# Sequence edits in a nanobody modelled against an inhibitor I9 domain-containing protein

The target is an inhibitor I9 domain-containing protein from Ceratopteris richardii.

Target sequence: MVEEAKVYIVYMERQERASPETLESSHLQILTSLLGSEEAAMAALLYSYKTTVNGFSAKLTSAQAEELRGKPGVLQVTESQTFQLQGETATTKPNVM

Starting nanobody (VHH) binder, numbered sequentially along the chain: QVQLQESGGGLVQPGGSLRLSCIASGRDSDADATGWFRQVPGKERTFVSGISFIFGRMYYVNSVKGRFTISRDRAKNTVYLQMNSLKPEDTAVYYCAAQDISKGKEYWGQGTQVTVSS

Computed backbone of the complex, before any changes:
Amino acid sequence: MVEEAKVYIVYMERQERASPETLESSHLQILTSLLGSEEAAMAALLYSYKTTVNGFSAKLTSAQAEELRGKPGVLQVTESQTFQLQGETATTKPNVM
Amino acid sequence: QVQLQESGGGLVQPGGSLRLSCIASGRDSDADATGWFRQVPGKERTFVSGISFIFGRMYYVNSVKGRFTISRDRAKNTVYLQMNSLKPEDTAVYYCAAQDISKGKEYWGQGTQVTVSS
Repeated sequence: MVEEAKVYIVYMERQERASPETLESSHLQILTSLLGSEEAAMAALLYSYKTTVNGFSAKLTSAQAEELRGKPGVLQVTESQTFQLQGETATTKPNVM
Repeated sequence: QVQLQESGGGLVQPGGSLRLSCIASGRDSDADATGWFRQVPGKERTFVSGISFIFGRMYYVNSVKGRFTISRDRAKNTVYLQMNSLKPEDTAVYYCAAQDISKGKEYWGQGTQVTVSS
């Protein structure tokens, strides 16, 4: 049974003085560590939230989402069934190598 | 499209108070979070305070805790920043920013000047 990637919203602690650029870089770094490469991280990342809420949305398997829940600075990981970037219908498919 | 409009800036003496307003309007103007940044000329914008409607959380940087209060009037689609005990170092242009998390969008206002001097 192939585990399907779905859209998850990842909520992180708000750093007091982190710039939007610094927050954005940290989102990509966490995904790179989780997925094994920057290329995979960039492919999975949907959006970086970098003003009030520090977090991001990404295409992840449920196992990857659960691994994220255990990382320092991650407060909550929630599956989003209604995420829609720029009018695109969110369709989650397995990430095949 | 969402439009944000700040108001309530001005000139005030040290120890004084101001109340900033951020009014959201336009199609699909519901936001999941709204916050305030400030910018001094020659420096990047820095976070001041925010309110997340989806998580029910309020955020403040340490330098404004106890002096600034963020709040929301949902009926008016407005977020307020009550600024008390103002200091000269609070002088900046204050910008509001809103997040639509489910659509992956963030919006900025045009800014309002706050000047604290004797």

All structures and binding outcomes described here are computed predictions, not measurements.

## 1. Mutant Q99H

Binder Q99, in CDR3, lies against target T51, T52 and V53, and hydrogen-bonds to T51 and the V53 backbone. For Q99H, the predicted binding is weakened relative to the parent sequence, meaning the best design so far, which is retained.

The mutant cannot be placed reliably on the target. A rigid imidazole ring may be unable to reproduce the hydrogen bonds of the flexible glutamine.

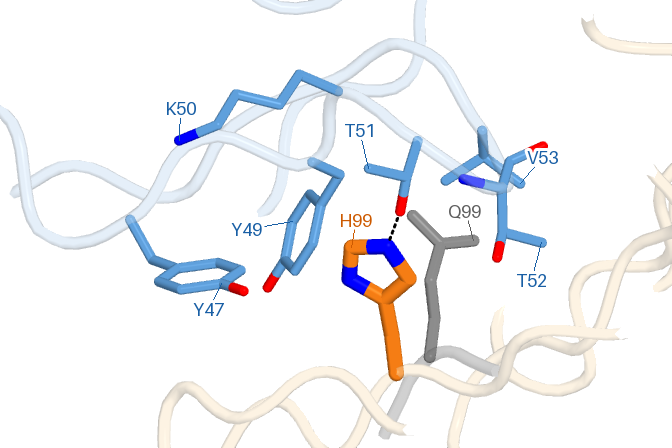
Q99H is shown with the old side chain in gray, the new one in orange and target residues, including T51, T52 and V53, in blue. Dashes in these pictures mark polar contacts in a single prediction; the text counts only contacts that most of the models share.

## 2. Mutant R57A

Binder R57, in CDR2, only grazes target L75. According to the prediction, the R57A variant binds the target worse than the parent sequence, so arginine stays.

No dependable complex emerges, and so light a contact does not explain the loss. One possibility is that the positive charge complements nearby target E13.

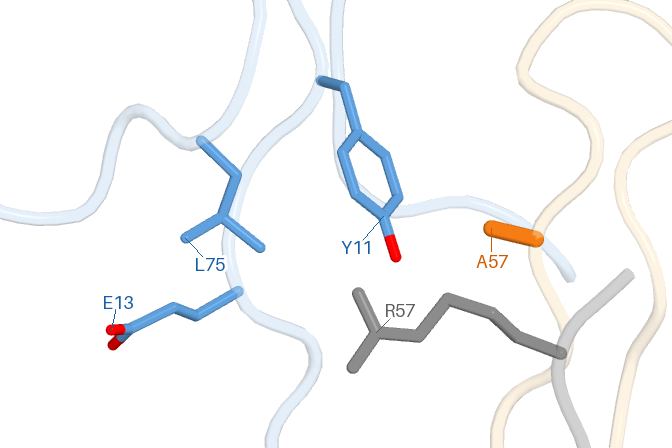
R57A is shown with target Y11, E13 and L75.

## 3. Mutant Q99K

This edit puts lysine in place of the binder glutamine that hydrogen-bonds to the target's T51–V53 loop. What Q99K produces is much weaker predicted binding, and the parent sequence stands.

The mutant's position on the target is uncertain. Lysine cannot accept a hydrogen bond through its side chain, and its charge is costly to bury. Together with Q99H, this suggests that the site suits the shape and neutrality of the glutamine amide.

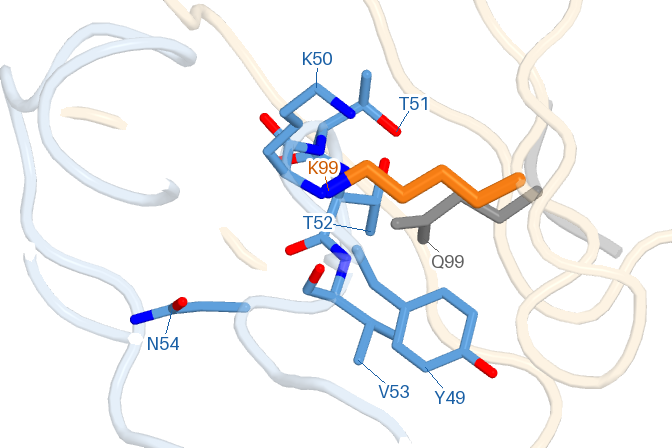
Q99K is laid onto the parent pose, with target Y49 through N54.

## 4. Mutant S52N+Y59F

In the binder's CDR2, S52 brushes target T52 and V53, while Y59 rests against target T52. When S52N+Y59F is put into the binder, predicted affinity falls, and neither edit is kept.

There is no reliable geometry from which to read new contacts. Asparagine may be too polar beside the target valine, or the tyrosine hydroxyl may matter, but the two effects cannot be separated.

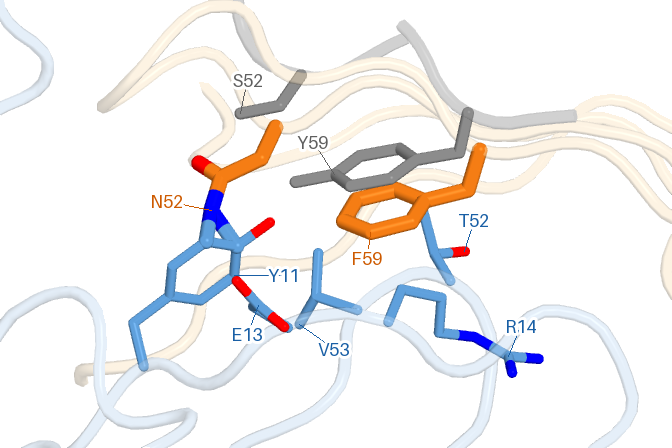
S52N+Y59F is shown with target Y11, E13, R14, T52 and V53.

## 5. Mutant E106N

Binder E106, in CDR3, forms a salt bridge with target K50 and hydrogen-bonds to the backbone of K50 and T51. It lies against these residues and target Y47 and Y49, and its own backbone hydrogen-bonds to Y47. For E106N, the computed call is weakened binding relative to the parent sequence, and glutamate is retained.

The prediction does not settle on a binding mode. Being shorter and neutral, asparagine cannot form the salt bridge and probably reaches the target backbone less well.

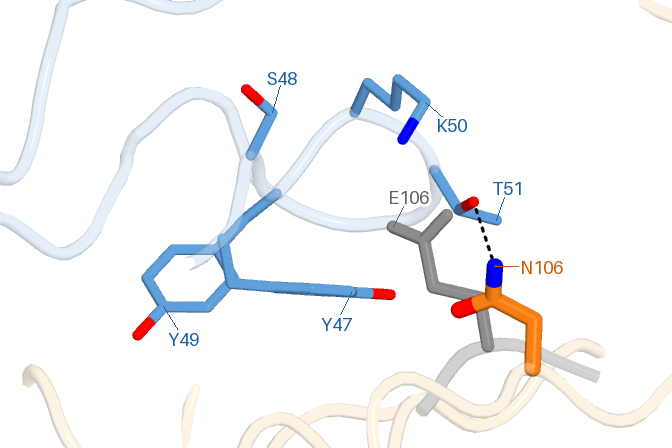
E106N is shown with target Y47 through T51.

## 6. Mutant G35N+K103T

Binder G35, in CDR1, hydrogen-bonds through its backbone to target T52, and binder K103, in CDR3, skims target Q84, L85 and Q86. The G35N+K103T variant is predicted to bind worse than the parent sequence and is set aside.

Its contacts cannot be assigned with confidence. A polar amide at binder position 35 may be poorly suited to the methyl groups of target T52 and V53, although K103T could also be responsible.

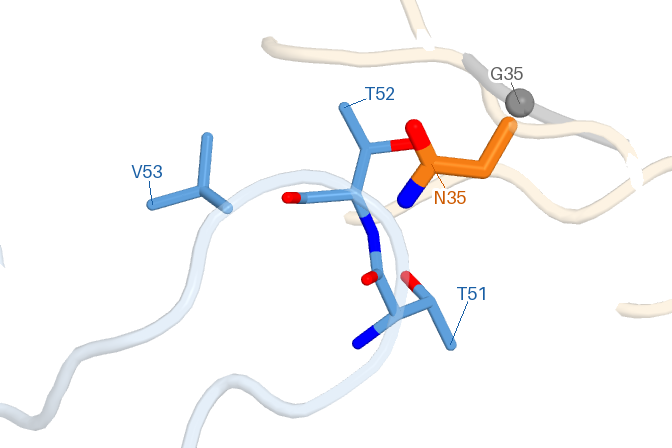
G35N is shown in the mutant laid onto the parent pose, with target T51, T52 and V53.

## 7. Mutant G50P

Binder G50, in CDR2, makes only marginal contact with target T52. What G50P produces in the model is weaker binding, so glycine remains.

No trustworthy arrangement of the complex is found. Proline restricts the backbone and removes its amide hydrogen, which may distort the binder strand facing the target.

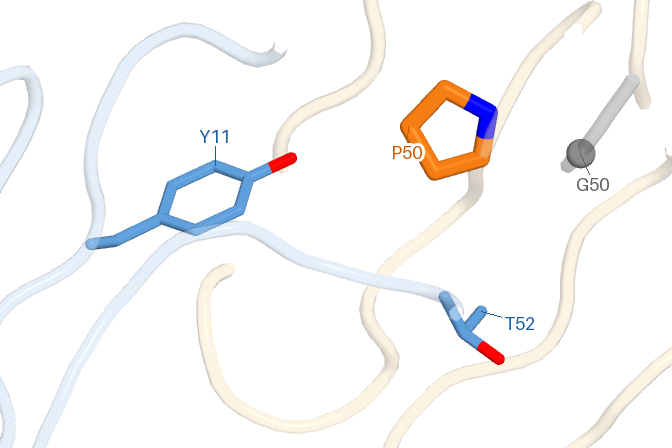
G50P is shown with target Y11 and T52.

## 8. Mutant Y59H

The ring of binder Y59 sits against target T52. With Y59H in the binder, expected affinity falls, and the parent sequence is kept.

The mutant has no well-defined placement. Histidine is smaller and more polar, and may cover this surface less well. Since the mutant containing Y59F also falls behind, both the large ring and its hydroxyl may be useful.

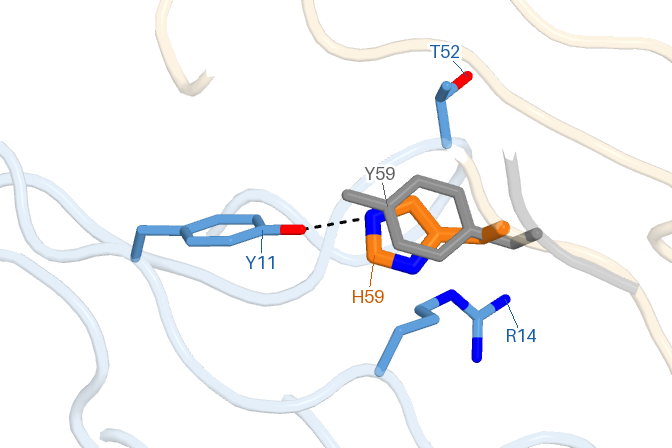
Y59H is shown with target Y11, R14 and T52.

## 9. Mutant F55V+R57Y

In the binder's CDR2, F55 lies against target Y11, and R57 has a glancing contact with target L75. For F55V+R57Y, modelled binding is weakened relative to the parent sequence, and both edits are dropped.

The complex is too uncertain to show new contacts. Valine gives up an aromatic partner for target Y11, while tyrosine removes the same charge as R57A. Either change could account for the result.

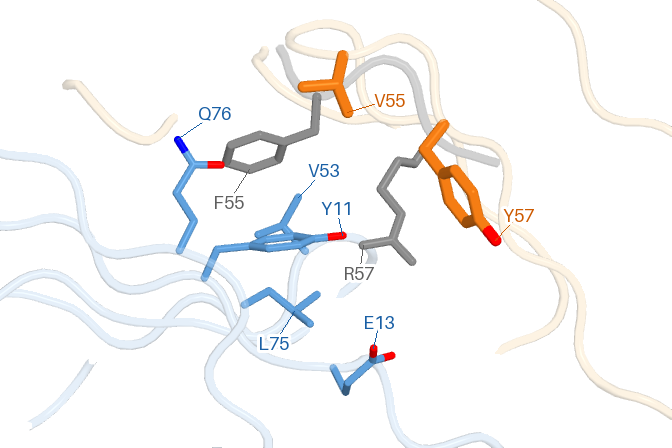
F55V+R57Y is laid onto the parent pose, with target Y11, E13, V53, L75 and Q76.

## 10. Mutant K103L+E106F

Binder K103 lies at the edge of target Q84–Q86, whereas binder E106 pairs with target K50 and hydrogen-bonds to the adjoining backbone. According to the prediction, K103L+E106F binds worse than the parent sequence, which is retained.

No binding mode is resolved with confidence. The phenylalanine side chain offers neither charge nor hydrogen bonds, so the loss of glutamate is a likely cause, in line with E106N. The effect of K103L alone is unknown.

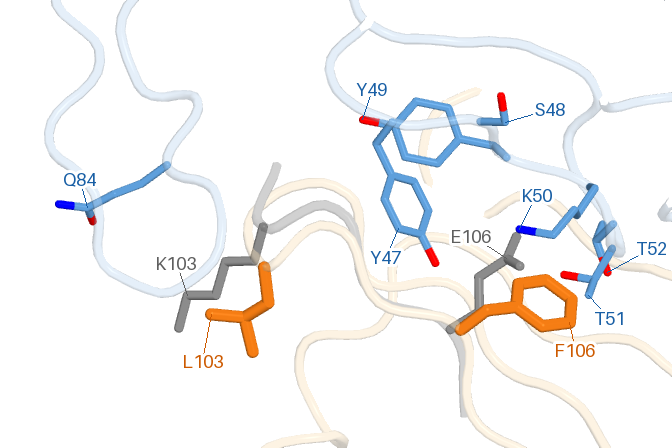
K103L+E106F is laid onto the parent pose, with target Y47 through T52 and Q84.

## 11. Mutant S52I+S102H

Binder S52 scarcely reaches target T52 and V53, and binder S102, in CDR3, shares a backbone-to-backbone hydrogen bond with target Q84. What S52I+S102H produces is tighter predicted binding, and this mutant becomes the parent sequence.

Binder I52 now presses against target V53, while H102 keeps the backbone bond and adds a hydrogen bond to target S80. Elsewhere, binder F55 reaches target Q76, and binder R57 settles against target L75 and forms a salt bridge with E13. Binder T34 loses its backbone hydrogen bond to target T52, and binder Y59 and A97 lose their packing against target T52 and T51, respectively.

Isoleucine plausibly suits the target valine better than serine or asparagine does, and histidine can span a gap that serine cannot. Neither edit can be credited alone.

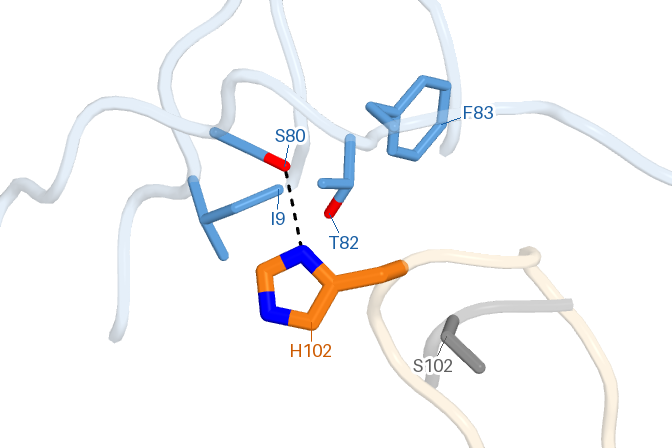
S102H is shown with target I9, S80, T82 and F83.

## 12. Mutant I101V+G104P

In the binder's CDR3, I101 contacts target I9 and Y49 and makes a backbone hydrogen bond to Y49, while the G104 backbone hydrogen-bonds to target Y47. When I101V+G104P is put into the binder, predicted affinity rises sharply, and both edits join the parent sequence.

V101 preserves those isoleucine contacts. P104 gives up the glycine's hydrogen bond but nestles among target Y47, Y49, F83 and L85, and binder I52 gains contact with target T52. The proline ring probably fills this largely aromatic patch while stiffening CDR3, although the smaller valine may also contribute.

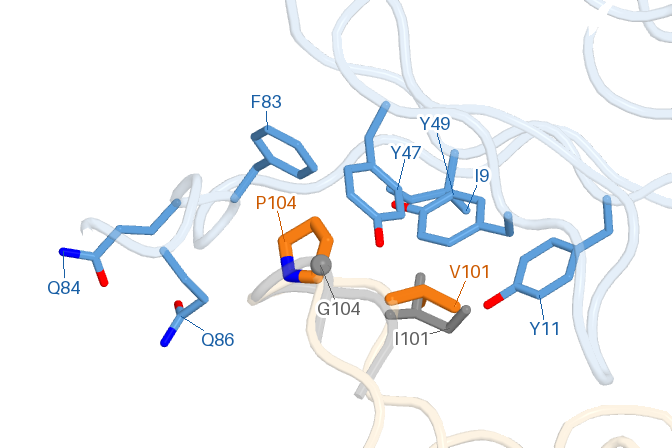
I101V+G104P is shown with target residues including I9, Y47, Y49 and F83.

## 13. Mutant H102I+P104Q

Binder H102 touches and hydrogen-bonds to target S80 and pairs its backbone with that of target Q84. Binder P104 occupies the patch formed by target Y47, Y49, F83 and L85. For H102I+P104Q, the computed call is greatly weakened binding relative to the parent sequence, and the edits are discarded.

I102 merely grazes target I9. Q104 rests against target Y47 and makes a backbone hydrogen bond to it, but leaves the rest of the patch. Binder Y59 also loses a hydrogen bond to the backbone of target R14. The drop likely reflects lost polar anchoring and lost nonpolar packing, in unknown proportions.

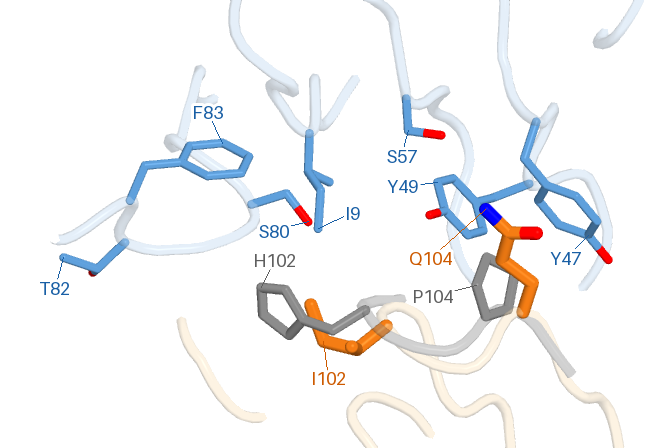
H102I+P104Q is shown with target residues including I9, Y47, Y49, S80 and F83.

## 14. Mutant I51Y+P104K

Binder I51, in CDR2, has only faint contact with target T52, while binder P104 sits against target Y47, Y49, F83 and L85. The I51Y+P104K variant is predicted to bind far worse than the parent sequence and is not carried forward.

Binder Y51 remains peripheral, and K104 lies against target Y47 alone. Binder N62 loses its packing and backbone hydrogen bond with target E16, and binder H102 loses its hydrogen bond to target S80. As with glutamine, a flexible polar side chain seems a poor substitute for proline, though the bulkier Y51 might also disturb CDR2.

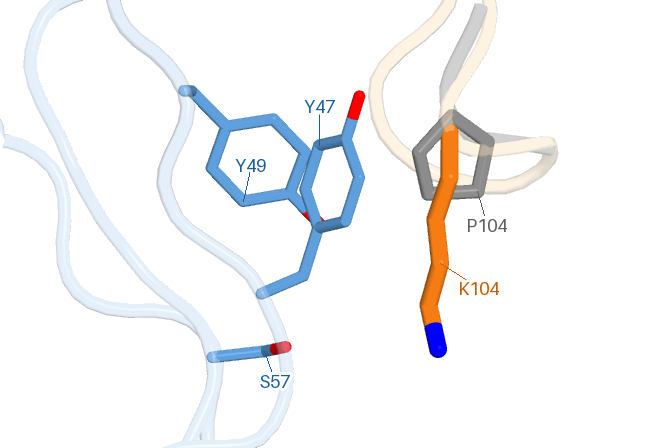
P104K is shown with the parent binder laid onto the mutant pose, beside target Y47, Y49 and S57.

## 15. Mutant D32N+F55Y

Binder D32, in CDR1, just reaches target Y11, and binder F55 lies across target Y11, L75 and Q76. What D32N+F55Y produces is weaker modelled binding, leaving the parent sequence unchanged.

N32 has no consistent target contact, Y55 keeps the same neighbors as phenylalanine, and binder Y59 loses a hydrogen bond to target E13. These contacts do not clearly explain the result; the added hydroxyl or the removed charge could be responsible.

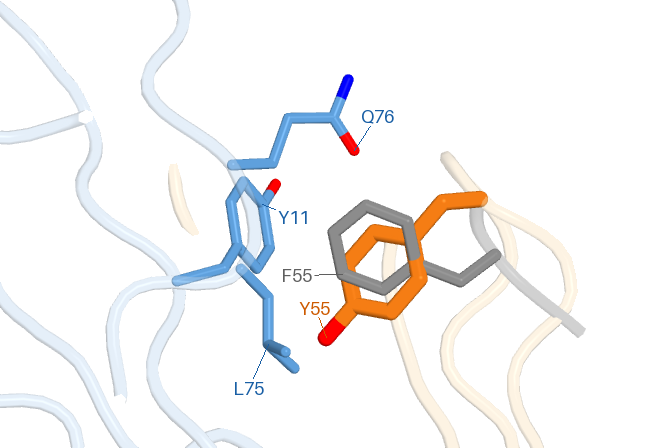
F55Y is shown with target Y11, L75 and Q76.

## 16. Mutant G35L

In the current parent sequence, binder G35 hardly contacts target T52. With G35L in the binder, predicted affinity rises, and the edit is kept.

L35 fits against target T52 and V53. Binder F37 shifts from target T51 to T52, binder Y59 gains target L75, and binder Q99 gains target Y49, while binder A33 and I52 lose their packing against target T52. Leucine probably fills space left open by glycine. The contrast with G35N suggests that the filling should be nonpolar, although that edit comes with K103T and in an earlier parent sequence.

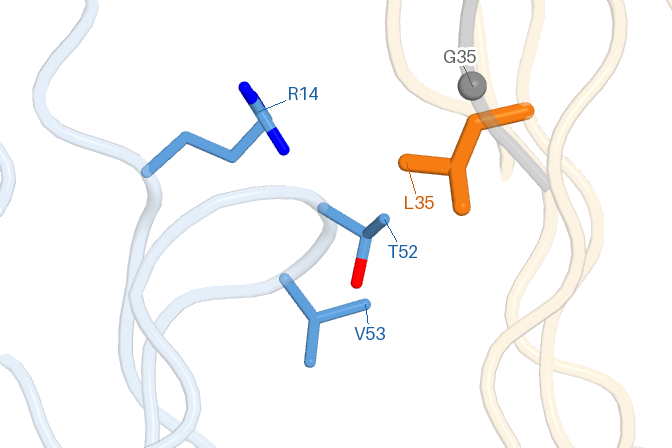
G35L is shown with target R14, T52 and V53.

## Final design and target preferences

The best design overall is G35L+S52I+I101V+S102H+G104P. Its interface is modelled with confidence, and it is predicted to bind far better than the starting nanobody.

Final sequence: QVQLQESGGGLVQPGGSLRLSCIASGRDSDADATLWFRQVPGKERTFVSGIIFIFGRMYYVNSVKGRFTISRDRAKNTVYLQMNSLKPEDTAVYYCAAQDVHKPKEYWGQGTQVTVSS

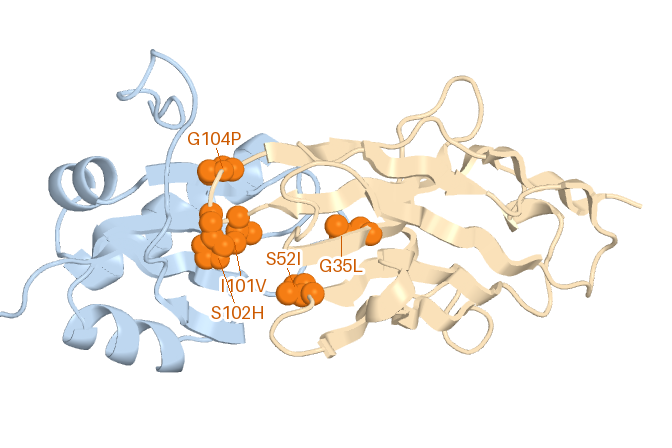
The whole final complex is shown with the target in pale blue, the binder in pale orange and the side chains that differ from the start as orange spheres.

The predictions favor nonpolar side chains on two main target surfaces. Binder P104 fits the patch of target Y47, Y49, F83 and L85, with binder V101 alongside on target I9 and Y49. Binder L35 covers target T52 and V53, joined at T52 by the binder's framework residues F37 and W108. Nearby, target Y11, L75 and Q76 take the aliphatic and aromatic side chains of binder I52, F55 and Y59, while binder F47 and V61 meet the target loop bearing R14 and E16.

The predictions also favor specific polar groups: a glutamine at binder position 99, a glutamate at 106 and a histidine at 102. In the final model these hydrogen-bond to target T52, T51 and S80, respectively, and the CDR3 backbone adds hydrogen bonds to target Y49 and Q84. Arginine is preferred at binder position 57.

On the evidence of single edits, the predictions disfavor histidine or lysine at binder position 99, asparagine at 106, alanine at 57, histidine at 59 and proline at 50. Paired edits argue, with less certain attribution, against long polar side chains at 104, asparagine at 35 or 52, and replacing F55 with valine or tyrosine.